The target is a MarR family transcriptional regulator from Alphaproteobacteria. The binder, a 65-residue helical minibinder, is modelled against a site where helices, loops and a short stretch of strand meet.

Target sequence: MAARTPAKGDNLRHQALALEKAIRRIVRANDVQSRAVAKQCGLTSAQLVICRGIHELGEVTTTALSAYADLSAATVVTVLDNLEMRGLIERYRSLADRRIVHTRLTETGRTIMAKAPRPLGEAALKRLKALDADARRGLVASAAHVADLLERDVPEQAAPPAGQPLAPARSAR

Starting binder sequence: SELIRELKKRIEGLSKILFKLWKKIMKEEGKGNEEMARKLKRIQRRVFRIHKALMRRLSEAKAAQ

Modelled complex:
């Protein structure tokens, strides 16, 4: 364990390492939860992520799903074919531009997603509810800032991290 | 728009049938009944083709409005 020094760079390095460790733990926990939920729903992890993307984004294109899920367009199409065959989604052409194909959940798909455990999980949600309002607001704000920091740190040349995609930034109305 | 309403109803019914077929397929595969699962998958594909045809018909009806 290195002793703390007065150098400004040492404090930043310690904070960056701690943040990196926290991020790894969050990613692992989310991955574990996602696989458990997928199994409960009778879905693969890729299928679950795609269904969540359609649920959150609404009427959505293959391109948007590819970015959301961090999966190739070919993989997304294969997943969508399977989900459509199972009666969980349907695809149709845009009324505004018939060259564009949209995807949405069927009634059955919406029912399954409504019954799916929340991504946060019941135990974590209970712990979140147990915080006072100020602590909860601070936690949410800090998590949002970390997400924003990471998204801005993936410029025009960086590939997305392997594995789980980052959630979309809070969108304008 | 009675046509659009009827097509939507039929499409949703087929989606429910596709899901029920999928559940039966998973159950038979879990039992190791591969021949029954293959038979059910053939039925599933037939229902799916009808569903796709109705989706195309719905798109055409909406475009004509």
């Amino acid at each position: 364990m290195a002793a703390r020094t007065p150098a400004k760079g040492d404090n930043l390095r310690h904070q960056a390492l701690a943040l990196e460790k926290a991020i790894r733990r969050i990613v692992r926990a989310n991955d574990v939860q996602s696989r458990a939920v997928a199994k409960q729903c009778g879905l693969t992890s890729a299928q679950l992520v795609i269904c969540r993307g359609i649920h959150e984004l609404g009427e959505v294109t293959t391109t948007a799903l590819s970015a959301y899920a961090d999966l190739s367009a070919a993989t997304v199409v294969t997943v969508l074919d399977n989900l459509e065959m199972r009666g969980l989604i349907e695809r149709y052409r845009s009324l505004a531009d018939r060259r564009i194909v949209h995807t949405r959940l069927t009634e059955t798909g919406r029912t399954i997603m409504a019954k799916a455990p929340r991504p946060l999980g019941e135990a974590a949600l209970k712990r979140l509810k147990a915080l006072d309002a100020d602590a909860r607001r601070g936690l949410v704000a800090s998590a949002a800032h970390v997400a924003d920091l990471l998204e801005r740190d993936v410029p025009e040349q960086a590939a997305p991290p392997a594995g789980q995609p980052l959630a979309p930034a809070r969108s304008a109305r | 728009s009675e046509l659009i309403r009827e097509l939507k109803k039929r499409i949703e019914g087929l989606s429910k049938i596709l899901f029920k077929l999928w559940k039966k397929i998973m159950k038979e595969e879990g039992k190791g009944n591969e021949e029954m699962a293959r038979k059910l998958k053939r039925i599933q594909r037939r229902v799916f083709r009808i569903h796709k045809a109705l989706m195309r018909r719905l798109s055409e009806a909406k475009a004509a409005q």

In the starting design, binder helix 1 lies across target residues Gly42, Arg86 to Leu88, Thr106 to Thr108 and Ile112, while helix 2 covers Glu84, Met85 and Glu90. Every structure and binding outcome described here is computed rather than measured.

## Lysine 52 to glutamate

For lysine 52 to glutamate, predicted binding is far lower than in the starting design. Lys52, on helix 2, forms a salt bridge with target Glu84, and the variant has no reliable pose. Replacing that attraction with repulsion probably outweighs any relief from the like charge of nearby target Arg91.

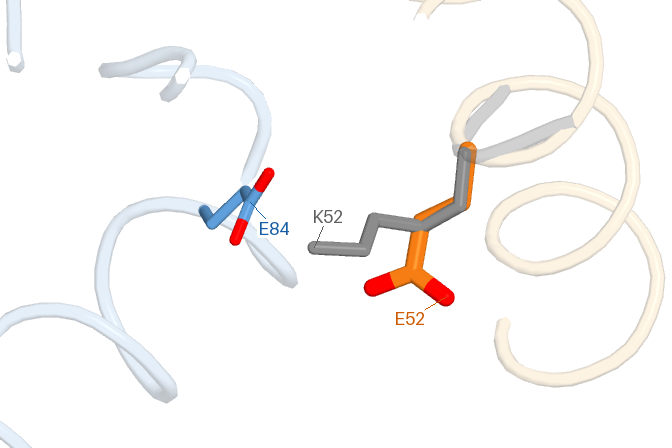
Lysine 52 (gray) to glutamate (orange), laid onto the earlier pose beside target Glu84 (blue). The close-ups each come from a single predicted structure, whose polar contacts are dashed; the discussion ignores those that don't recur across predictions.

## Serine 15 to phenylalanine

There is reason to expect that serine 15 to phenylalanine makes binding much weaker. Ser15, on helix 1, rests against target Thr106, whereas the variant cannot be placed with confidence. The space may be too tight for an aromatic ring.

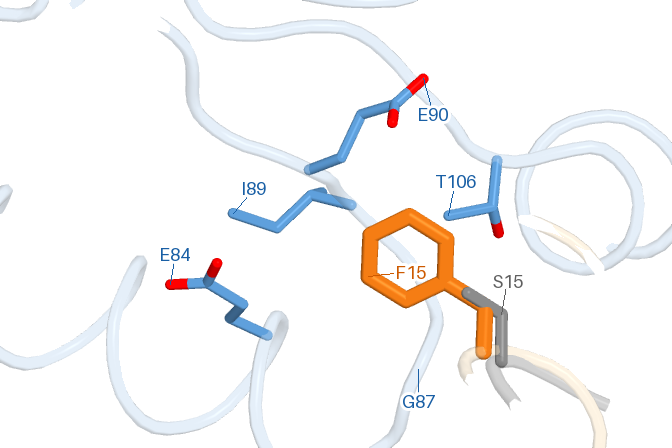
Serine 15 to phenylalanine, with target Glu84, Gly87, Ile89, Glu90 and Thr106.

## Glutamine 44 to asparagine

The glutamine 44 to asparagine variant looks, in prediction, like a far worse binder than the starting design. Gln44, on helix 2, lies against target Met85, and the mutation leaves the pose uncertain. Asparagine keeps the amide but is a methylene shorter, so reach may matter.

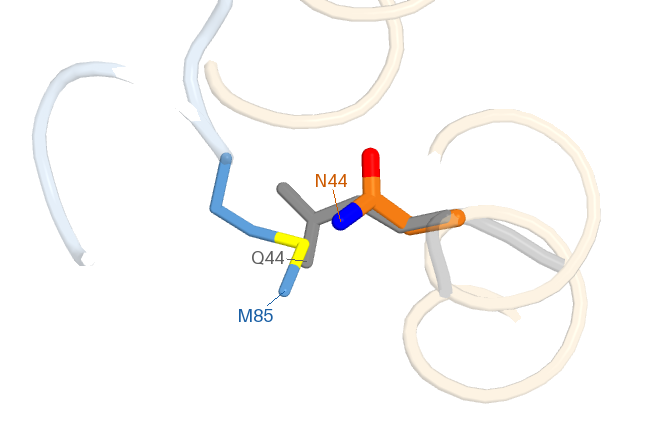
Glutamine 44 to asparagine, laid onto the earlier pose beside target Met85.

## Glutamate 12 to tyrosine

The computed affinity of the glutamate 12 to tyrosine variant comes out far behind that of the starting design, which remains the best so far. Glu12, on helix 1, contacts target Glu107 despite their like charges. Tyrosine removes that repulsion yet yields no dependable pose, perhaps because its ring fits poorly.

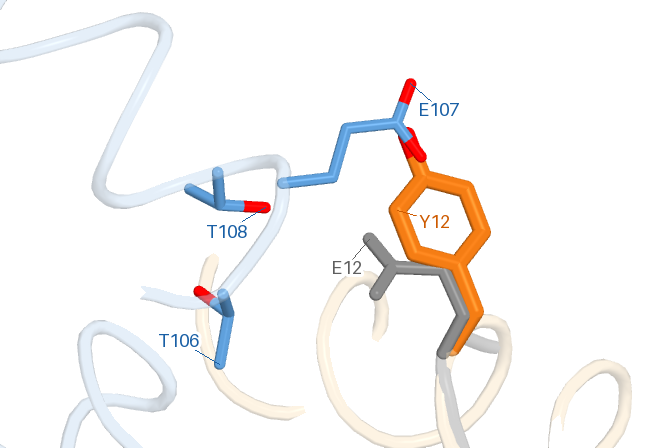
Glutamate 12 to tyrosine, laid onto the earlier pose beside target Thr106, Glu107 and Thr108.

## Tryptophan 22 to glycine

What tryptophan 22 to glycine does to predicted binding is improve it, and the mutation is carried forward. Trp22, on helix 1, presses against target Gly42 and Arg86, while glycine only grazes Arg86. Binder Ser15 now meets target Gly87 and binder Leu18 meets Arg86, although binder Lys16 loses its salt bridge to target Glu107. Removing the bulky indole plausibly lets the helix settle against the loop.

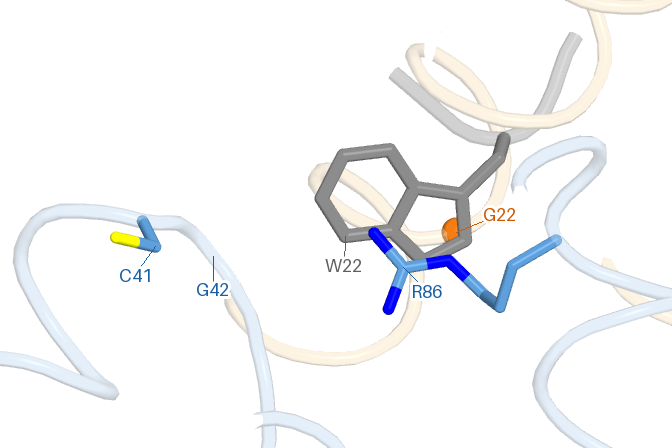
Tryptophan 22 to glycine, with target Cys41, Gly42 and Arg86.

## Arginine 45 to glutamine

Judged against the best design so far, arginine 45 to glutamine confers essentially no change in predicted binding. Arg45, on helix 2, has no persistent target contact, whereas glutamine leans on target Met85. That contact apparently adds little, and arginine stays.

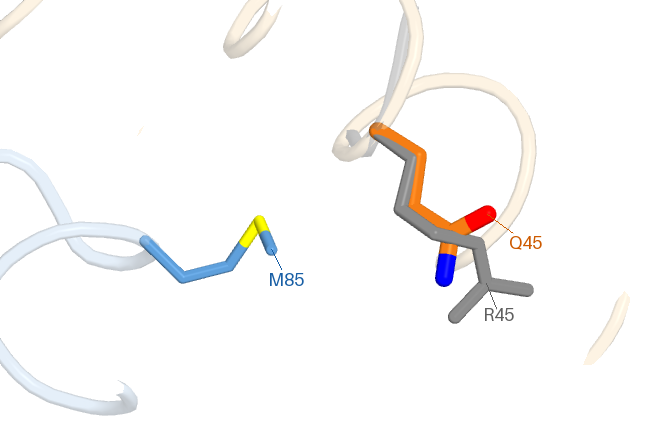
Arginine 45 to glutamine, with target Met85.

## Glutamine 44 to glutamate

For glutamine 44 to glutamate, modelled binding is far lower. The contact with target Met85 gives way to an uncertain pose. Glutamate has nearly the shape of glutamine, so the likely cost is a negative charge against a nonpolar side chain.

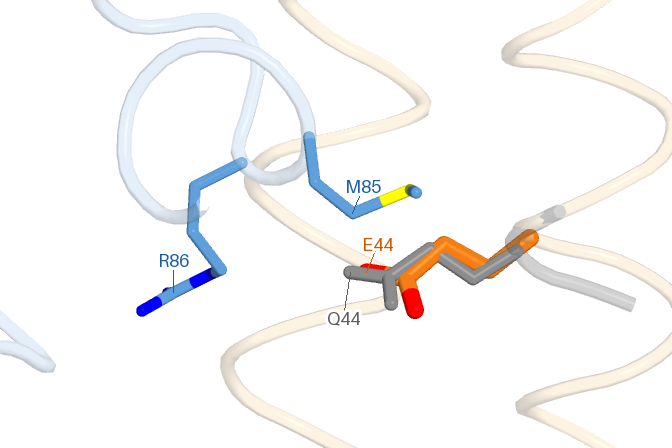
Glutamine 44 to glutamate, with target Met85 and Arg86.

## Leucine 18 to isoleucine

Leucine 18 to isoleucine is expected to make binding much weaker. Leu18, on helix 1, covers target Arg86 and Gly87, while the variant finds no convincing placement. Both side chains are hydrophobic and equal in size, which suggests that branching next to the backbone spoils the fit.

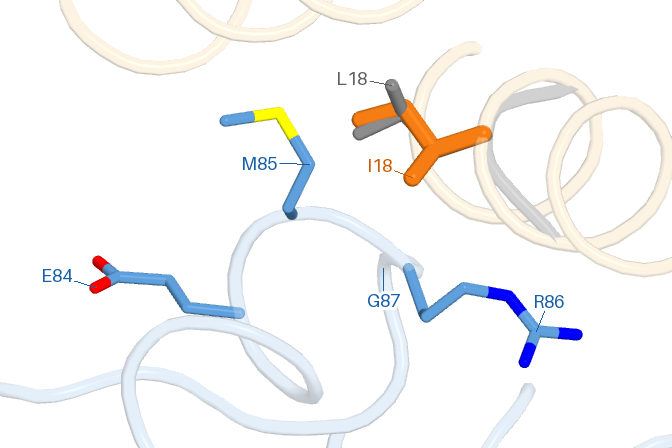
Leucine 18 to isoleucine, laid onto the earlier pose beside target Glu84 to Gly87.

## Lysine 16 to aspartate

The lysine 16 to aspartate variant is predicted to be neither a better nor a worse binder than the best design so far, and is not kept. Either residue at this helix 1 position merely brushes target Thr108. With the salt bridge to target Glu107 already gone, charge reversal presumably has little to disrupt.

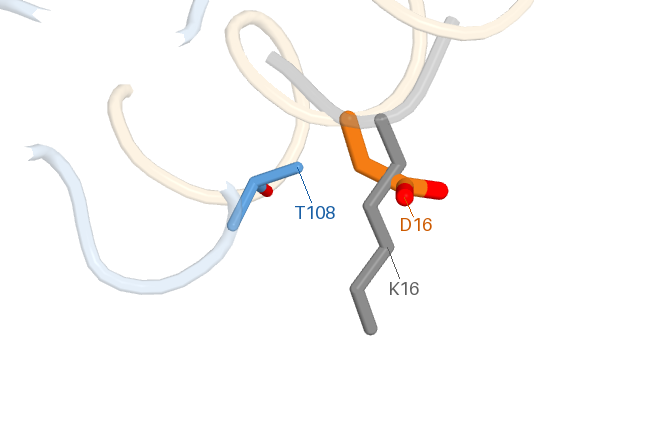
Lysine 16 to aspartate, with target Thr108.

## Glutamate 12 to asparagine

The predicted affinity of the glutamate 12 to asparagine variant comes out about even with the best design so far, so glutamate stays. In that design, Glu12 hydrogen bonds to the backbone of target Glu107 and Thr108 and to the Thr108 side chain. Asparagine gives up these bonds but remains against Glu107, hydrogen bonds to it and avoids the repulsion. The gains and losses may cancel.

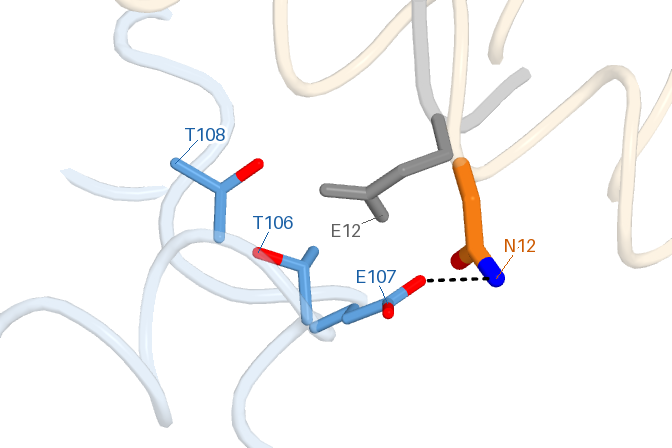
Glutamate 12 to asparagine, with target Thr106, Glu107 and Thr108.

## Phenylalanine 48 to asparagine

The effect of phenylalanine 48 to asparagine on computed binding is to reduce it sharply. Phe48, on helix 2, spreads over target Glu84 and Met85, and without it the complex is poorly defined. A small polar amide probably cannot replace the ring's broad nonpolar face.

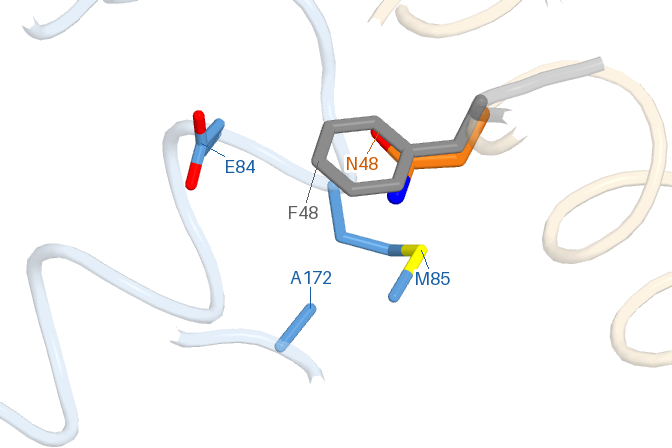
Phenylalanine 48 to asparagine, with target Glu84, Met85 and Ala172.

## Glutamine 44 to tyrosine

Judged against the best design so far, glutamine 44 to tyrosine confers greatly diminished predicted binding. No trustworthy pose remains to show whether the contact with target Met85 survives. Since shorter, charged and bulkier replacements all fare badly, the position seems to need both the length and the neutral amide of glutamine.

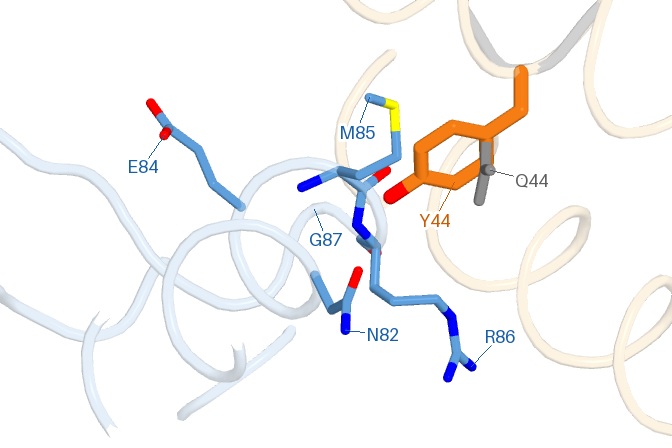
Glutamine 44 to tyrosine, laid onto the earlier pose beside target Asn82 and Glu84 to Gly87.

## Phenylalanine 19 to tyrosine

For phenylalanine 19 to tyrosine, predicted binding is higher, and the mutation joins Gly22 in the best design so far. Phe19, on helix 1, nestles among target Leu88, Thr108 and Ile112 and makes a backbone-to-backbone hydrogen bond with Arg86. Tyrosine preserves all of this and adds a hydrogen bond to the backbone of target Cys41. The gain likely comes from its hydroxyl finding a partner without displacing the ring.

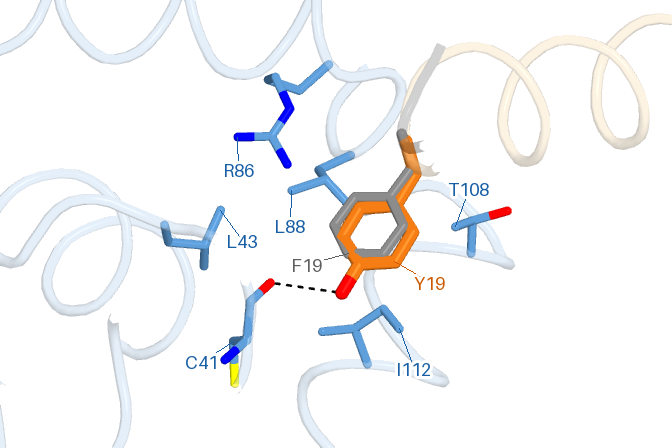
Phenylalanine 19 to tyrosine, with target Cys41, Leu43, Arg86, Leu88, Thr108 and Ile112.

## Histidine 51 to lysine

There is reason to expect that histidine 51 to lysine makes binding stronger, and it is carried forward. His51, on helix 2, has no lasting target contact, whereas lysine forms a salt bridge with target Glu90. Its greater reach and dependable positive charge appear to suit this acidic strand residue, outweighing the loss of packing between binder Lys23 and target Gly42.

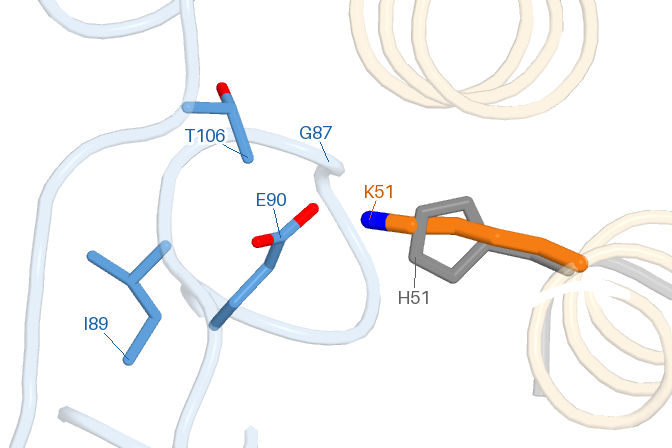
Histidine 51 to lysine, with target Gly87, Ile89, Glu90 and Thr106.

## Lysine 23 to arginine

The lysine 23 to arginine variant looks, as modelled, about as good a binder as the best design so far, and lysine stays. Lys23, on helix 1, only skims target Gln40, Cys41, Gly42 and Arg86. Arginine hydrogen bonds to the backbone of Gln40 and Cys41 and sits against Gly42. These added contacts do not explain the level outcome.

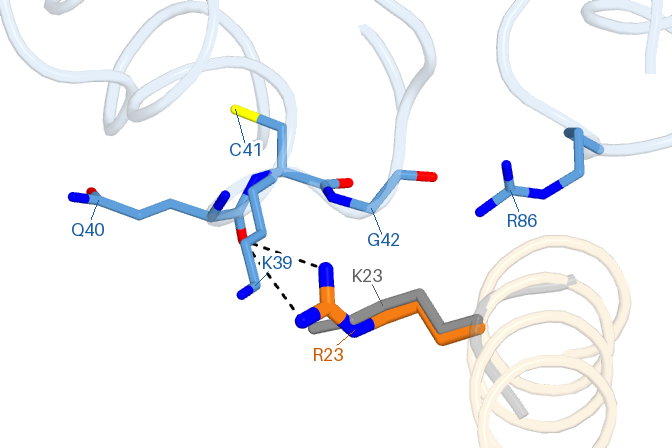
Lysine 23 to arginine, with target Lys39 to Gly42 and Arg86.

## Serine 59 to tryptophan

The computed affinity of the serine 59 to tryptophan variant comes out about even with the best design so far, and it is not kept. In that design Ser59, on helix 2, makes no consistent target contact. Tryptophan lies against target Arg93, Leu95 and Arg98 and hydrogen bonds to the Arg93 backbone. Binder Lys51 and Lys62 gain packing against target Glu90 and Leu95 respectively, but binder Glu12 comes near the like charge of Glu90, which may offset the gains.

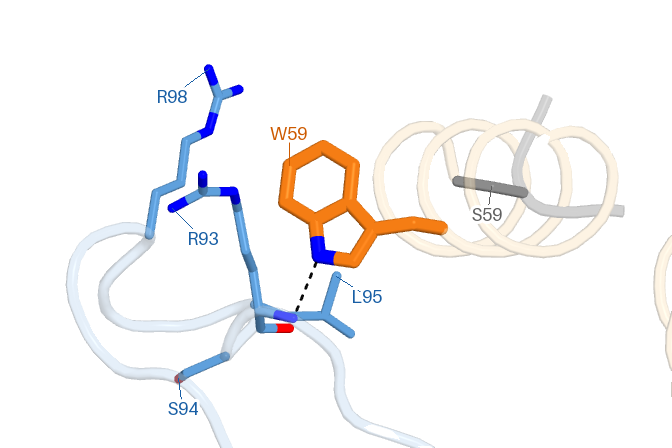
Serine 59 to tryptophan, with target Arg93, Ser94, Leu95 and Arg98.

## The resulting interface

The best design overall combines tryptophan 22 to glycine, phenylalanine 19 to tyrosine and histidine 51 to lysine. It is predicted to bind far better than the starting design, with a confidently modelled interface.

Final binder sequence: SELIRELKKRIEGLSKILYKLGKKIMKEEGKGNEEMARKLKRIQRRVFRIKKALMRRLSEAKAAQ

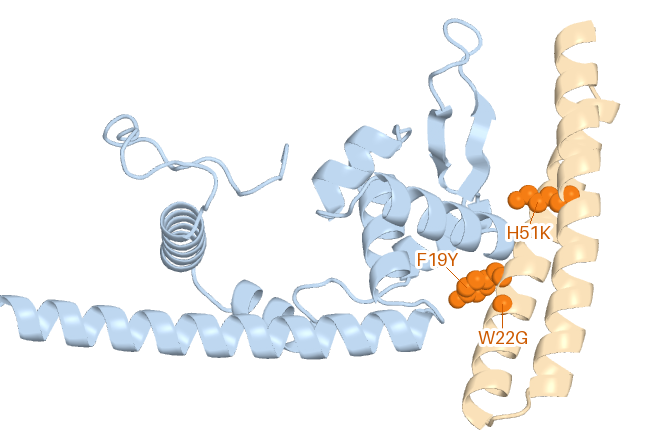
The final complex, with the target pale blue, the binder pale orange and the mutated side chains as orange spheres.

On binder helix 1, the predictions favor tyrosine at 19, lying against target Leu88, Thr108 and Ile112 and bonding to the Cys41 backbone. Around it they favor a small residue at 15, leucine at 18 over target Arg86 and Gly87, and glycine over tryptophan at 22. Position 12 accepts glutamate or asparagine as a hydrogen-bonding partner for target Glu107. Binder Met26 also contacts target Gly42 and Leu43, though no variant tests it.

On helix 2, they favor glutamine at 44 and phenylalanine at 48 against target Met85, with lysines at 51 and 52 facing target Glu90 and Glu84 respectively. They disfavor aromatic bulk at binder positions 12, 15 and 44, isoleucine at 18, asparagine at 44 or 48, and negative charge at 44 or 52. Extra contacts from positions 23, 45 and 59 bring no predicted benefit, suggesting that fit and charge pairing around target residues 84 to 90 matter more than a wider interface.